A binder for this site must cover two kinds of surface at once. One is a nonpolar helix face built from leucine, alanine, valine and isoleucine. The other is a neighboring strand edge, where backbone polar groups and charged side chains offer more directional interactions. The target is a VOC family protein from Streptomyces, and the binder is a 64-residue minibinder. All structures and binding effects described here are computational predictions, with no experimental measurement behind them.

Target sequence: MSVELTHLTLYSDDPVSLARFWAAVFTKSVTQDQGPAPRPRVVFEEGRRPEVLYFEGPRAGHLSGSGAMLGIQSETGTLAQEVARLIGLGALIVVEEKGVEGLPKVTMSDPGGNQFSVVPGKEEQIDWERAREAESKELTSGTATAVIIVPDEEPGSLHDRDLSGFVM

Starting binder: SRSFYSSLSPSEREIKLIIFKNIFKVLFGDDDDEEILRILEEMDEEEYEASLRAYRRRNRRRRR

Here is the predicted structure of the unmutated complex.
């Protein structure tokens, strides 16, 4: 037995305006559900999770601070490009911090006051990993050899050539 | 010692510049990008974090 994430609901004093914001974020349109209390919504392609975002006014008795945050990532853009675009759509900056594996992450607020995270773009993460690998390769192959060969040394190379203890 | 901004990776510098341009616009109004960058380059981390806190206070008042 399994469950699926079918929808998320976001709350705002102006649900239509919030729906327009998120539709613009995802390059989608605002539509309306057919229920007894119709809500603006953003519908994703079949098979996506979630399938739909709903937007509602505030609920009496609802505890604020759900503890859950949406996370979004550009397919082809950088984190900086996406944050700039989101500012232009009306989002506000909350905090910048380190995310998974030390990569930057920006927490923002939508026009309804809901916080969400923006992470580095898919291609940007690949480039970051390539740069890190290139730096590591340079340290182990060329730079170490050059230091060993050059007798004109900084004071640290006056220490013995026991590289096993230093390489830690 | 090196400034907080100049010690960041190129990717991190780019995102901080975008964020700080927005902070600066909200707190102090528009200025040219070169002057905003100079200001950011001279800030320490505490000054940057303080500007972000001021930005958030200003935006709470604006959304009322």

Every residue mentioned with a number above 64 belongs to the target, and all others belong to the binder. Initially, binder helix 1 lies against the target helix spanning L79 to I87, while binder helix 3 follows the strand around I93. Each candidate is compared with the parent, the best design up to that point, and its substitutions are carried forward only if it improves on that parent.

## Candidate 1

E14→L replaces a helix 1 glutamate resting on target A80, and Y48→L a helix 3 tyrosine grazing E96. Predicted affinity decreases sharply. No reliable binding arrangement emerges, so the loss cannot be traced to particular contacts.

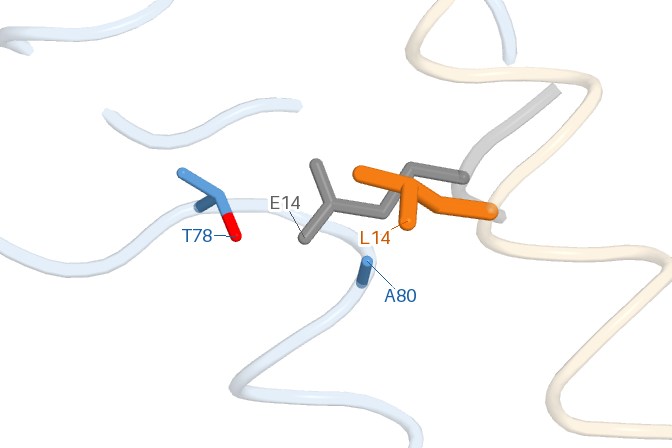
E14→L is overlaid on the parent pose near T78 and A80, with the old side chain gray, the new one orange and target residues blue. Only one of the repeated predictions is pictured each time, with dashes for its possible hydrogen bonds; the text follows the consensus of the predictions, so the two can differ.

## Candidate 2

R56→E and N59→Y alter helix 3, where R56 lies against V94 and hydrogen-bonds to its backbone, and N59 touches L92. Predicted affinity decreases. The binder shifts, and although Y59 reaches L92, V94 and S109, E56 only brushes the strand. Glutamate cannot replace arginine as a hydrogen-bond donor, which may contribute.

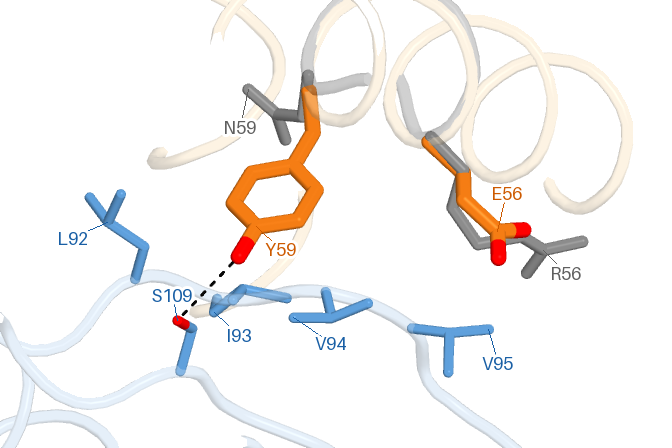
R56→E and N59→Y are shown with L92, I93, V94 and S109.

## Candidate 3

Y55→H and R56→H replace the residues that cover I93 and V94 and bond to their backbones. The result is a decrease in predicted affinity. H55 keeps the hydrogen bond but not the packing, and H56 does the reverse. The shorter side chains seem unable to serve both roles.

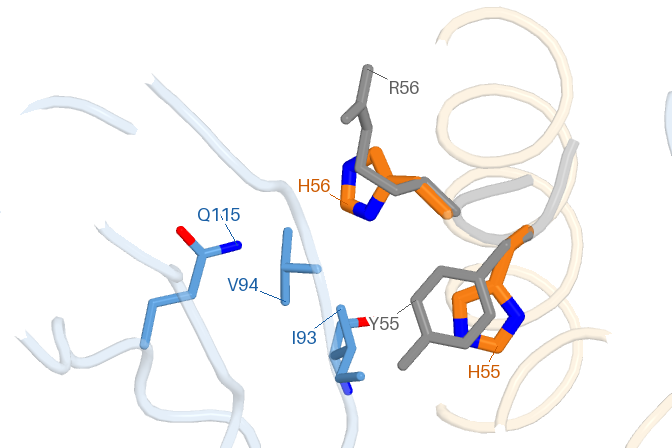
Y55→H and R56→H appear beside I93 and V94.

## Candidate 4

I18→L and N22→G change the helix 1 contacts with A84 and I87, respectively. Predicted affinity decreases greatly, and the complex cannot be modelled with confidence. Glycine removes a side chain and tends to destabilize helices, a possible but unisolated cause.

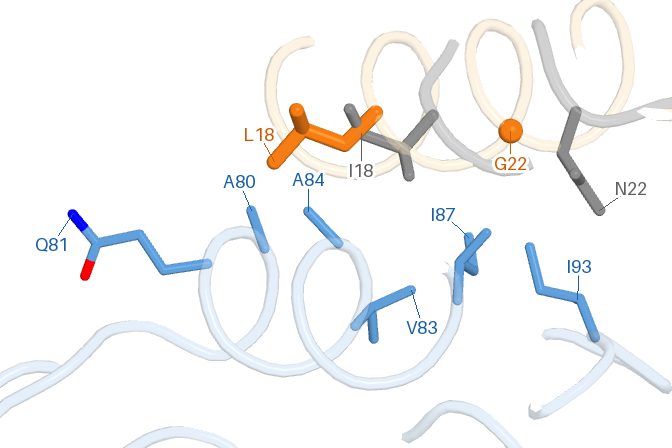
I18→L and N22→G are drawn with A80, A84 and I87.

## Candidate 5

N22→Q lengthens the amide touching I87, and R56→F places an aromatic ring at the V94 contact. Predicted affinity decreases. Q22 additionally reaches I93, and F56 still covers V94 but cannot bond to its backbone. The added nonpolar contact apparently fails to compensate.

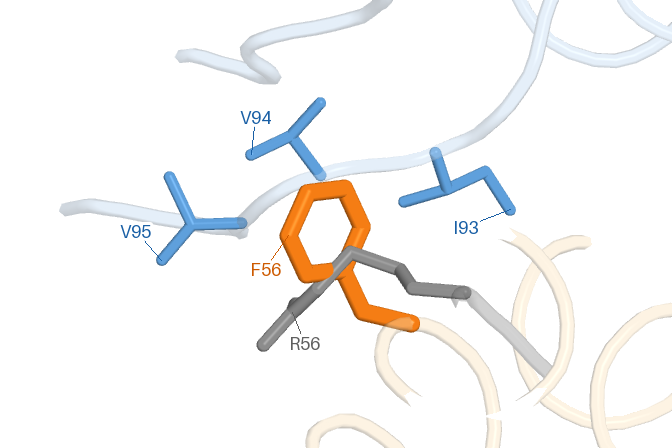
R56→F is shown with I93, V94 and V95.

## Candidate 6

Y55→W enlarges the ring on I93. R63→K replaces an arginine that lies across L92 and P111 and hydrogen-bonds to S109 and the backbones of G90 and D110. A large decrease in predicted affinity follows. W55 retains only its backbone bond, and K63 finds no stable partner. Positive charge alone seems a poor replacement for the flat guanidinium group and its multiple donors.

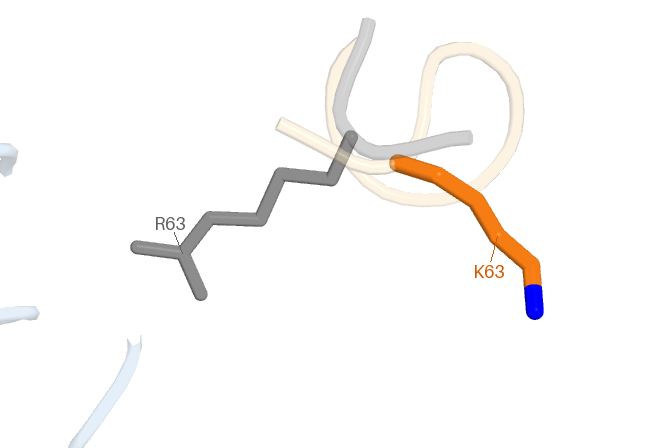
R63→K is shown with no target residue near enough to draw.

## Candidate 7

E14→L and I18→A replace the residues resting on A80 and A84. Predicted affinity decreases steeply. Both new side chains merely skim the target helix, suggesting that hydrophobicity helps little without a close fit.

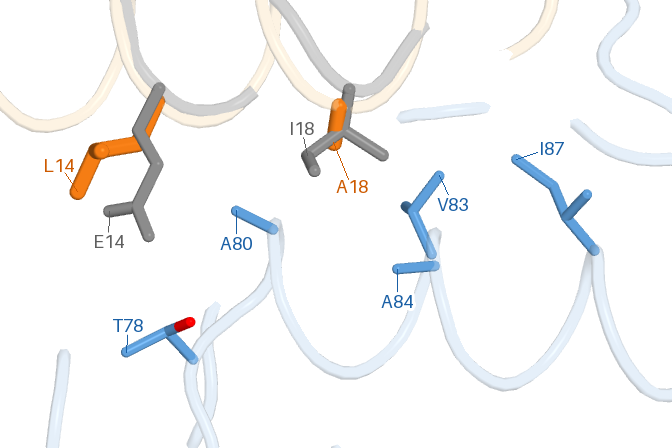
E14→L and I18→A appear with A80, A84 and I87.

## Candidate 8

S11→Q in helix 1 and R60→E in helix 3 alter residues without persistent target contacts. Predicted affinity increases, and this candidate becomes the parent. Q11 packs against target W128, plausibly because its longer side chain spans a gap that serine cannot. E60 stays out of contact, although an indirect contribution remains possible. In the adjusted pose, Y48 hydrogen-bonds to E96 and I15 also touches P104.

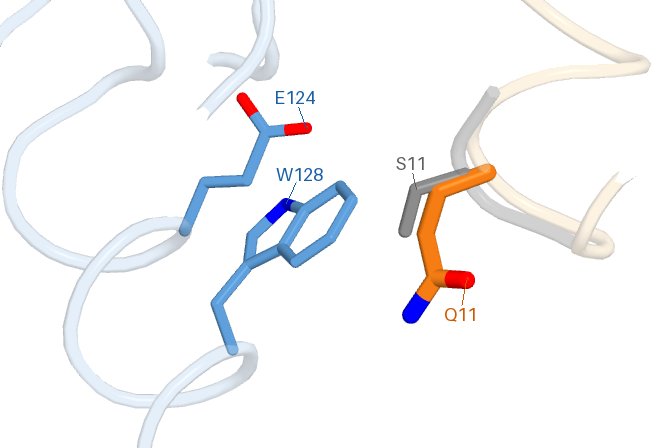
S11→Q is shown near E124 and W128.

## Candidate 9

I15→L changes the side chain covering L79, A80 and P104, while Y48→I removes the hydroxyl bonded to E96. Predicted affinity decreases substantially. L15 keeps those contacts and adds V106, but I48 disengages, and Y55 and R56 lose their backbone bonds. Y48 may help hold helix 3 in register with the strand.

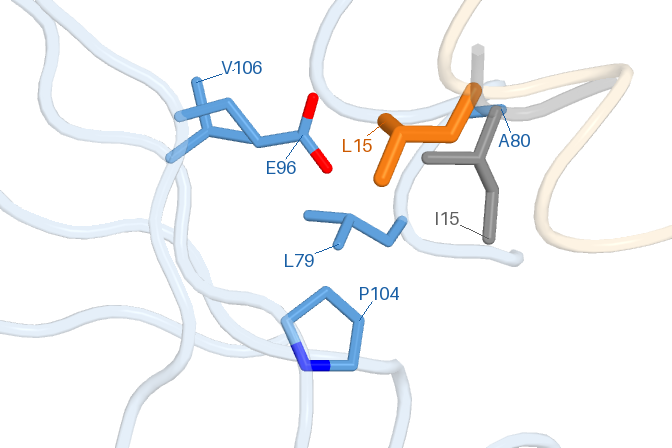
I15→L is drawn with L79, A80, P104 and V106.

## Candidate 10

I19→L modifies the contact with I93, E96 and V106, and R63→A truncates the arginine bonded around G90, S109 and D110. There is a large decrease in predicted affinity. L19 misses V106, A63 loses the target, and Y48 releases E96. Removing the arginine network is a likely contributor.

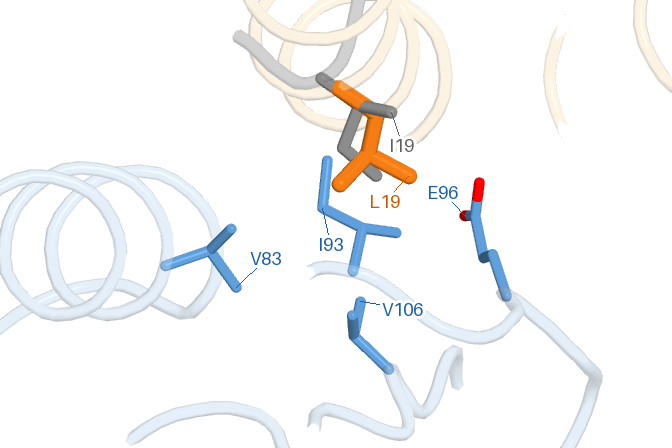
I19→L is shown with I93, E96 and V106.

## Candidate 11

Y48→R replaces the partner of E96, and R63→F the arginine over L92 and P111. Predicted affinity decreases. R48 makes no lasting contact despite its complementary charge. F63 packs on L92, V94 and S109, while the binder's R62 takes over the backbone bonds to G90 and D110, perhaps limiting the loss.

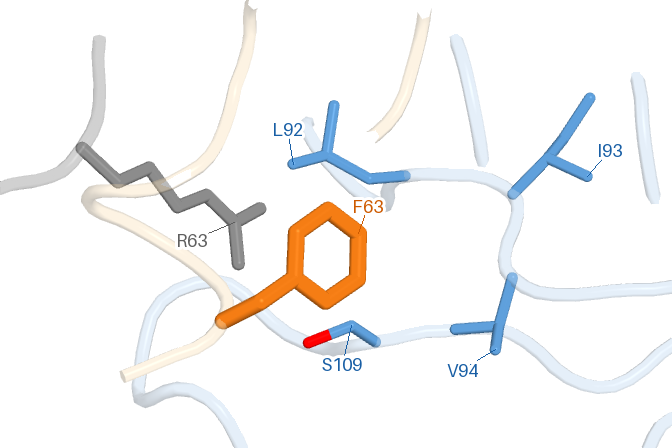
R63→F appears with L92, V94 and S109.

## Candidate 12

Y55→D replaces the ring on I93, and R63→Q the donor to G90, S109 and D110. Predicted affinity decreases strongly. D55 is out of contact, and Q63 touches only L92. Shorter polar residues apparently reproduce neither anchor.

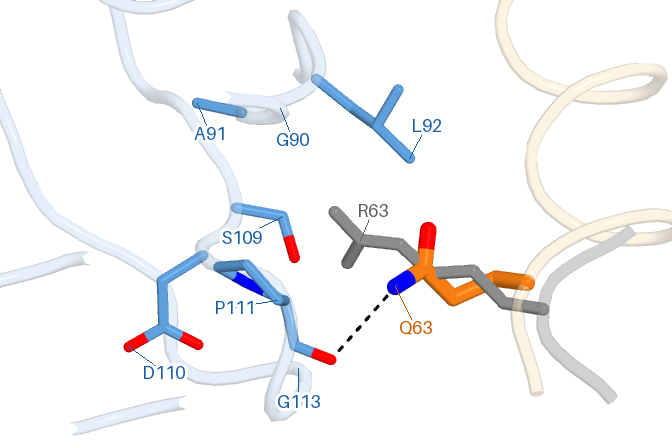
R63→Q is drawn with G90, L92, S109 and D110.

## Candidate 13

I15→V trims the residue on L79, A80 and P104, while N22→Y enlarges the one on I87. Predicted affinity decreases by a wide margin. V15 gives up P104, Y22 adds I93, and R63 loses bonds to S109 and D110. The bulky ring may displace the binder enough to disturb these distant contacts.

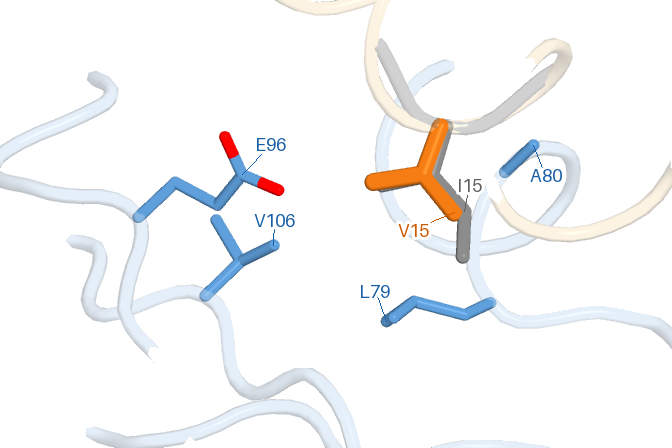
I15→V is shown with L79, A80 and V106.

## Candidate 14

I15→L again alters the contact with L79, A80 and P104, now alongside D30→I in a loop with no steady target contact. Predicted affinity is essentially unchanged. L15 trades P104 for V106, I30 stays unengaged, and the E12 salt bridge to K98 is lost. Leucine appears tolerable here, pointing to Y48→I as the likelier liability in candidate 9.

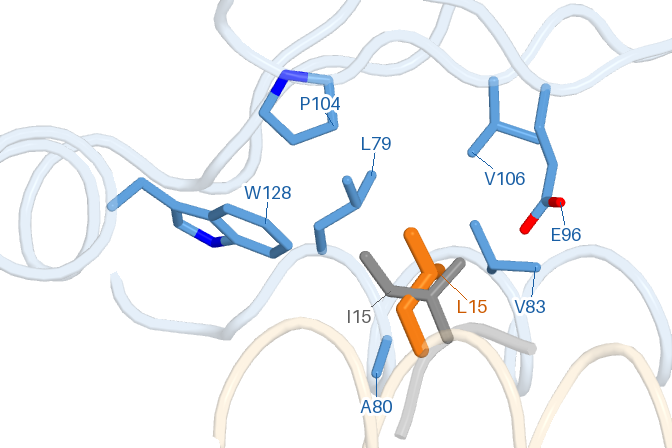
I15→L appears with L79, A80, P104 and V106.

## Candidate 15

L52→K replaces a leucine brushing I93 to V95, and R56→K the arginine bonded to the V94 backbone. The decrease in predicted affinity is large. K52 forms a salt bridge and a backbone bond with E96, but K56 detaches and N59 leaves L92. The new charge pair apparently cannot offset the loosened strand contacts.

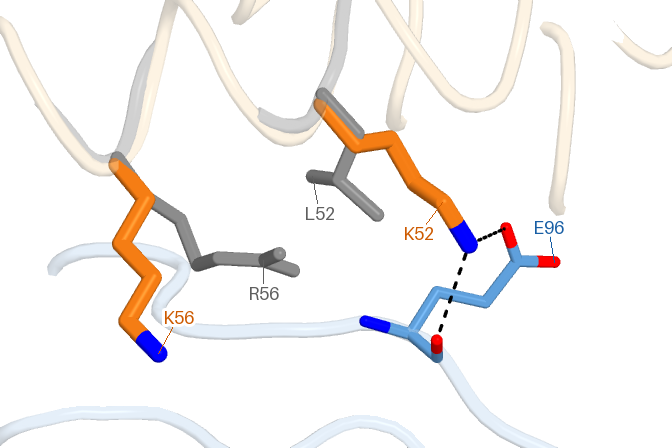
L52→K and R56→K are shown near E96.

## Candidate 16

I18→V shortens the side chain on A80 and A84, and N59→L replaces the amide against L92. Predicted affinity decreases. V18 adds V83, but L59 leaves L92 and R56 loses its backbone bond. The cost plausibly arises along helix 3.

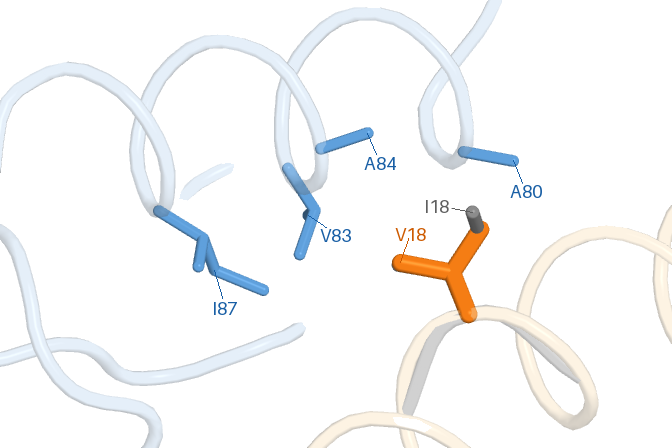
I18→V is drawn with A80, V83 and A84.

## Candidate 17

I15→V and I18→V each remove a carbon, from the residue on L79, A80 and P104 and from that on A80 and A84. Predicted affinity increases, making this the new parent. V15 keeps L79 and A80, and V18 adds V83, without a shift in pose. Compact side chains may fit this alanine-rich face more closely, though neither valine is tested alone. Their earlier losses probably reflect the accompanying N22→Y and N59→L.

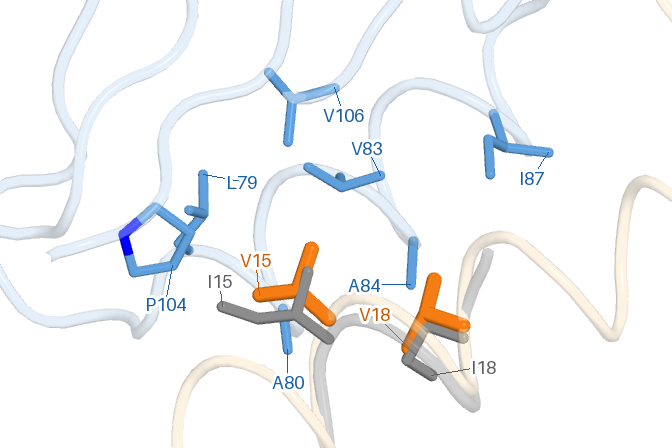
I15→V and I18→V appear with L79, A80, V83 and A84.

## Candidate 18

R2→K changes a loop residue outside the interface, and V15→L enlarges the contact with L79 and A80. Predicted affinity holds about level. K2 remains unengaged and L15 gains V83 and V106, while I19 loses V106 and R63 its bond to G90. These changes may roughly cancel.

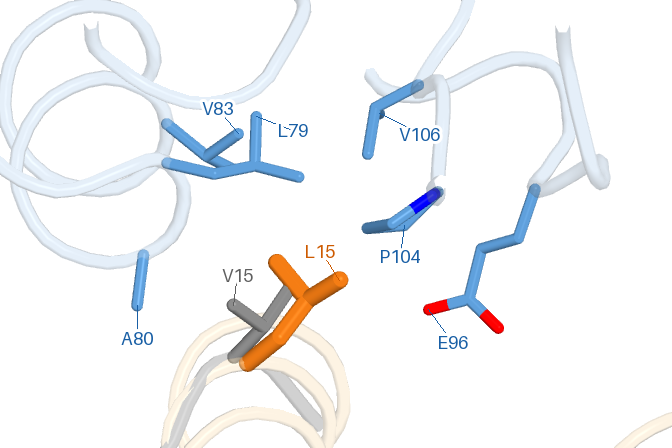
V15→L is shown with L79, A80, V83 and V106.

## Final design and site preferences

Candidate 17 is the best design overall. It carries S11→Q, I15→V, I18→V and R60→E, with a confidently modelled interface and predicted affinity far above that of the starting binder.

Final binder: SRSFYSSLSPQEREVKLVIFKNIFKVLFGDDDDEEILRILEEMDEEEYEASLRAYRRRNERRRR

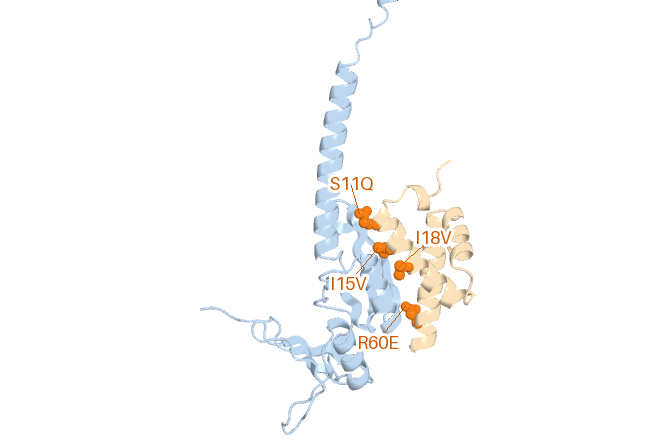
The final complex shows the target in pale blue, the binder in pale orange and the substituted side chains as orange spheres.

On helix 1, the predictions favor compact aliphatic residues against the target's L79, A80, V83 and A84: valine at 18, and valine or leucine at 15. I19 covers I93 and V106, and a small amide at 22 meets I87. Around this core, Q11 reaches W128, while E12 and K16 pair with K98 and E96.

On helix 3, they favor side chains that both pack and donate hydrogen bonds: Y48 to E96, Y55 and R56 to the I93 and V94 backbone, and R63 to G90, S109 and D110, with N59 resting on L92. Because substitutions come in pairs, individual effects remain inferences. Nevertheless, the predictions argue against replacing these tyrosines or arginines, even with tryptophan or lysine, and against leucine at 14 or glycine or a bulky ring at 22.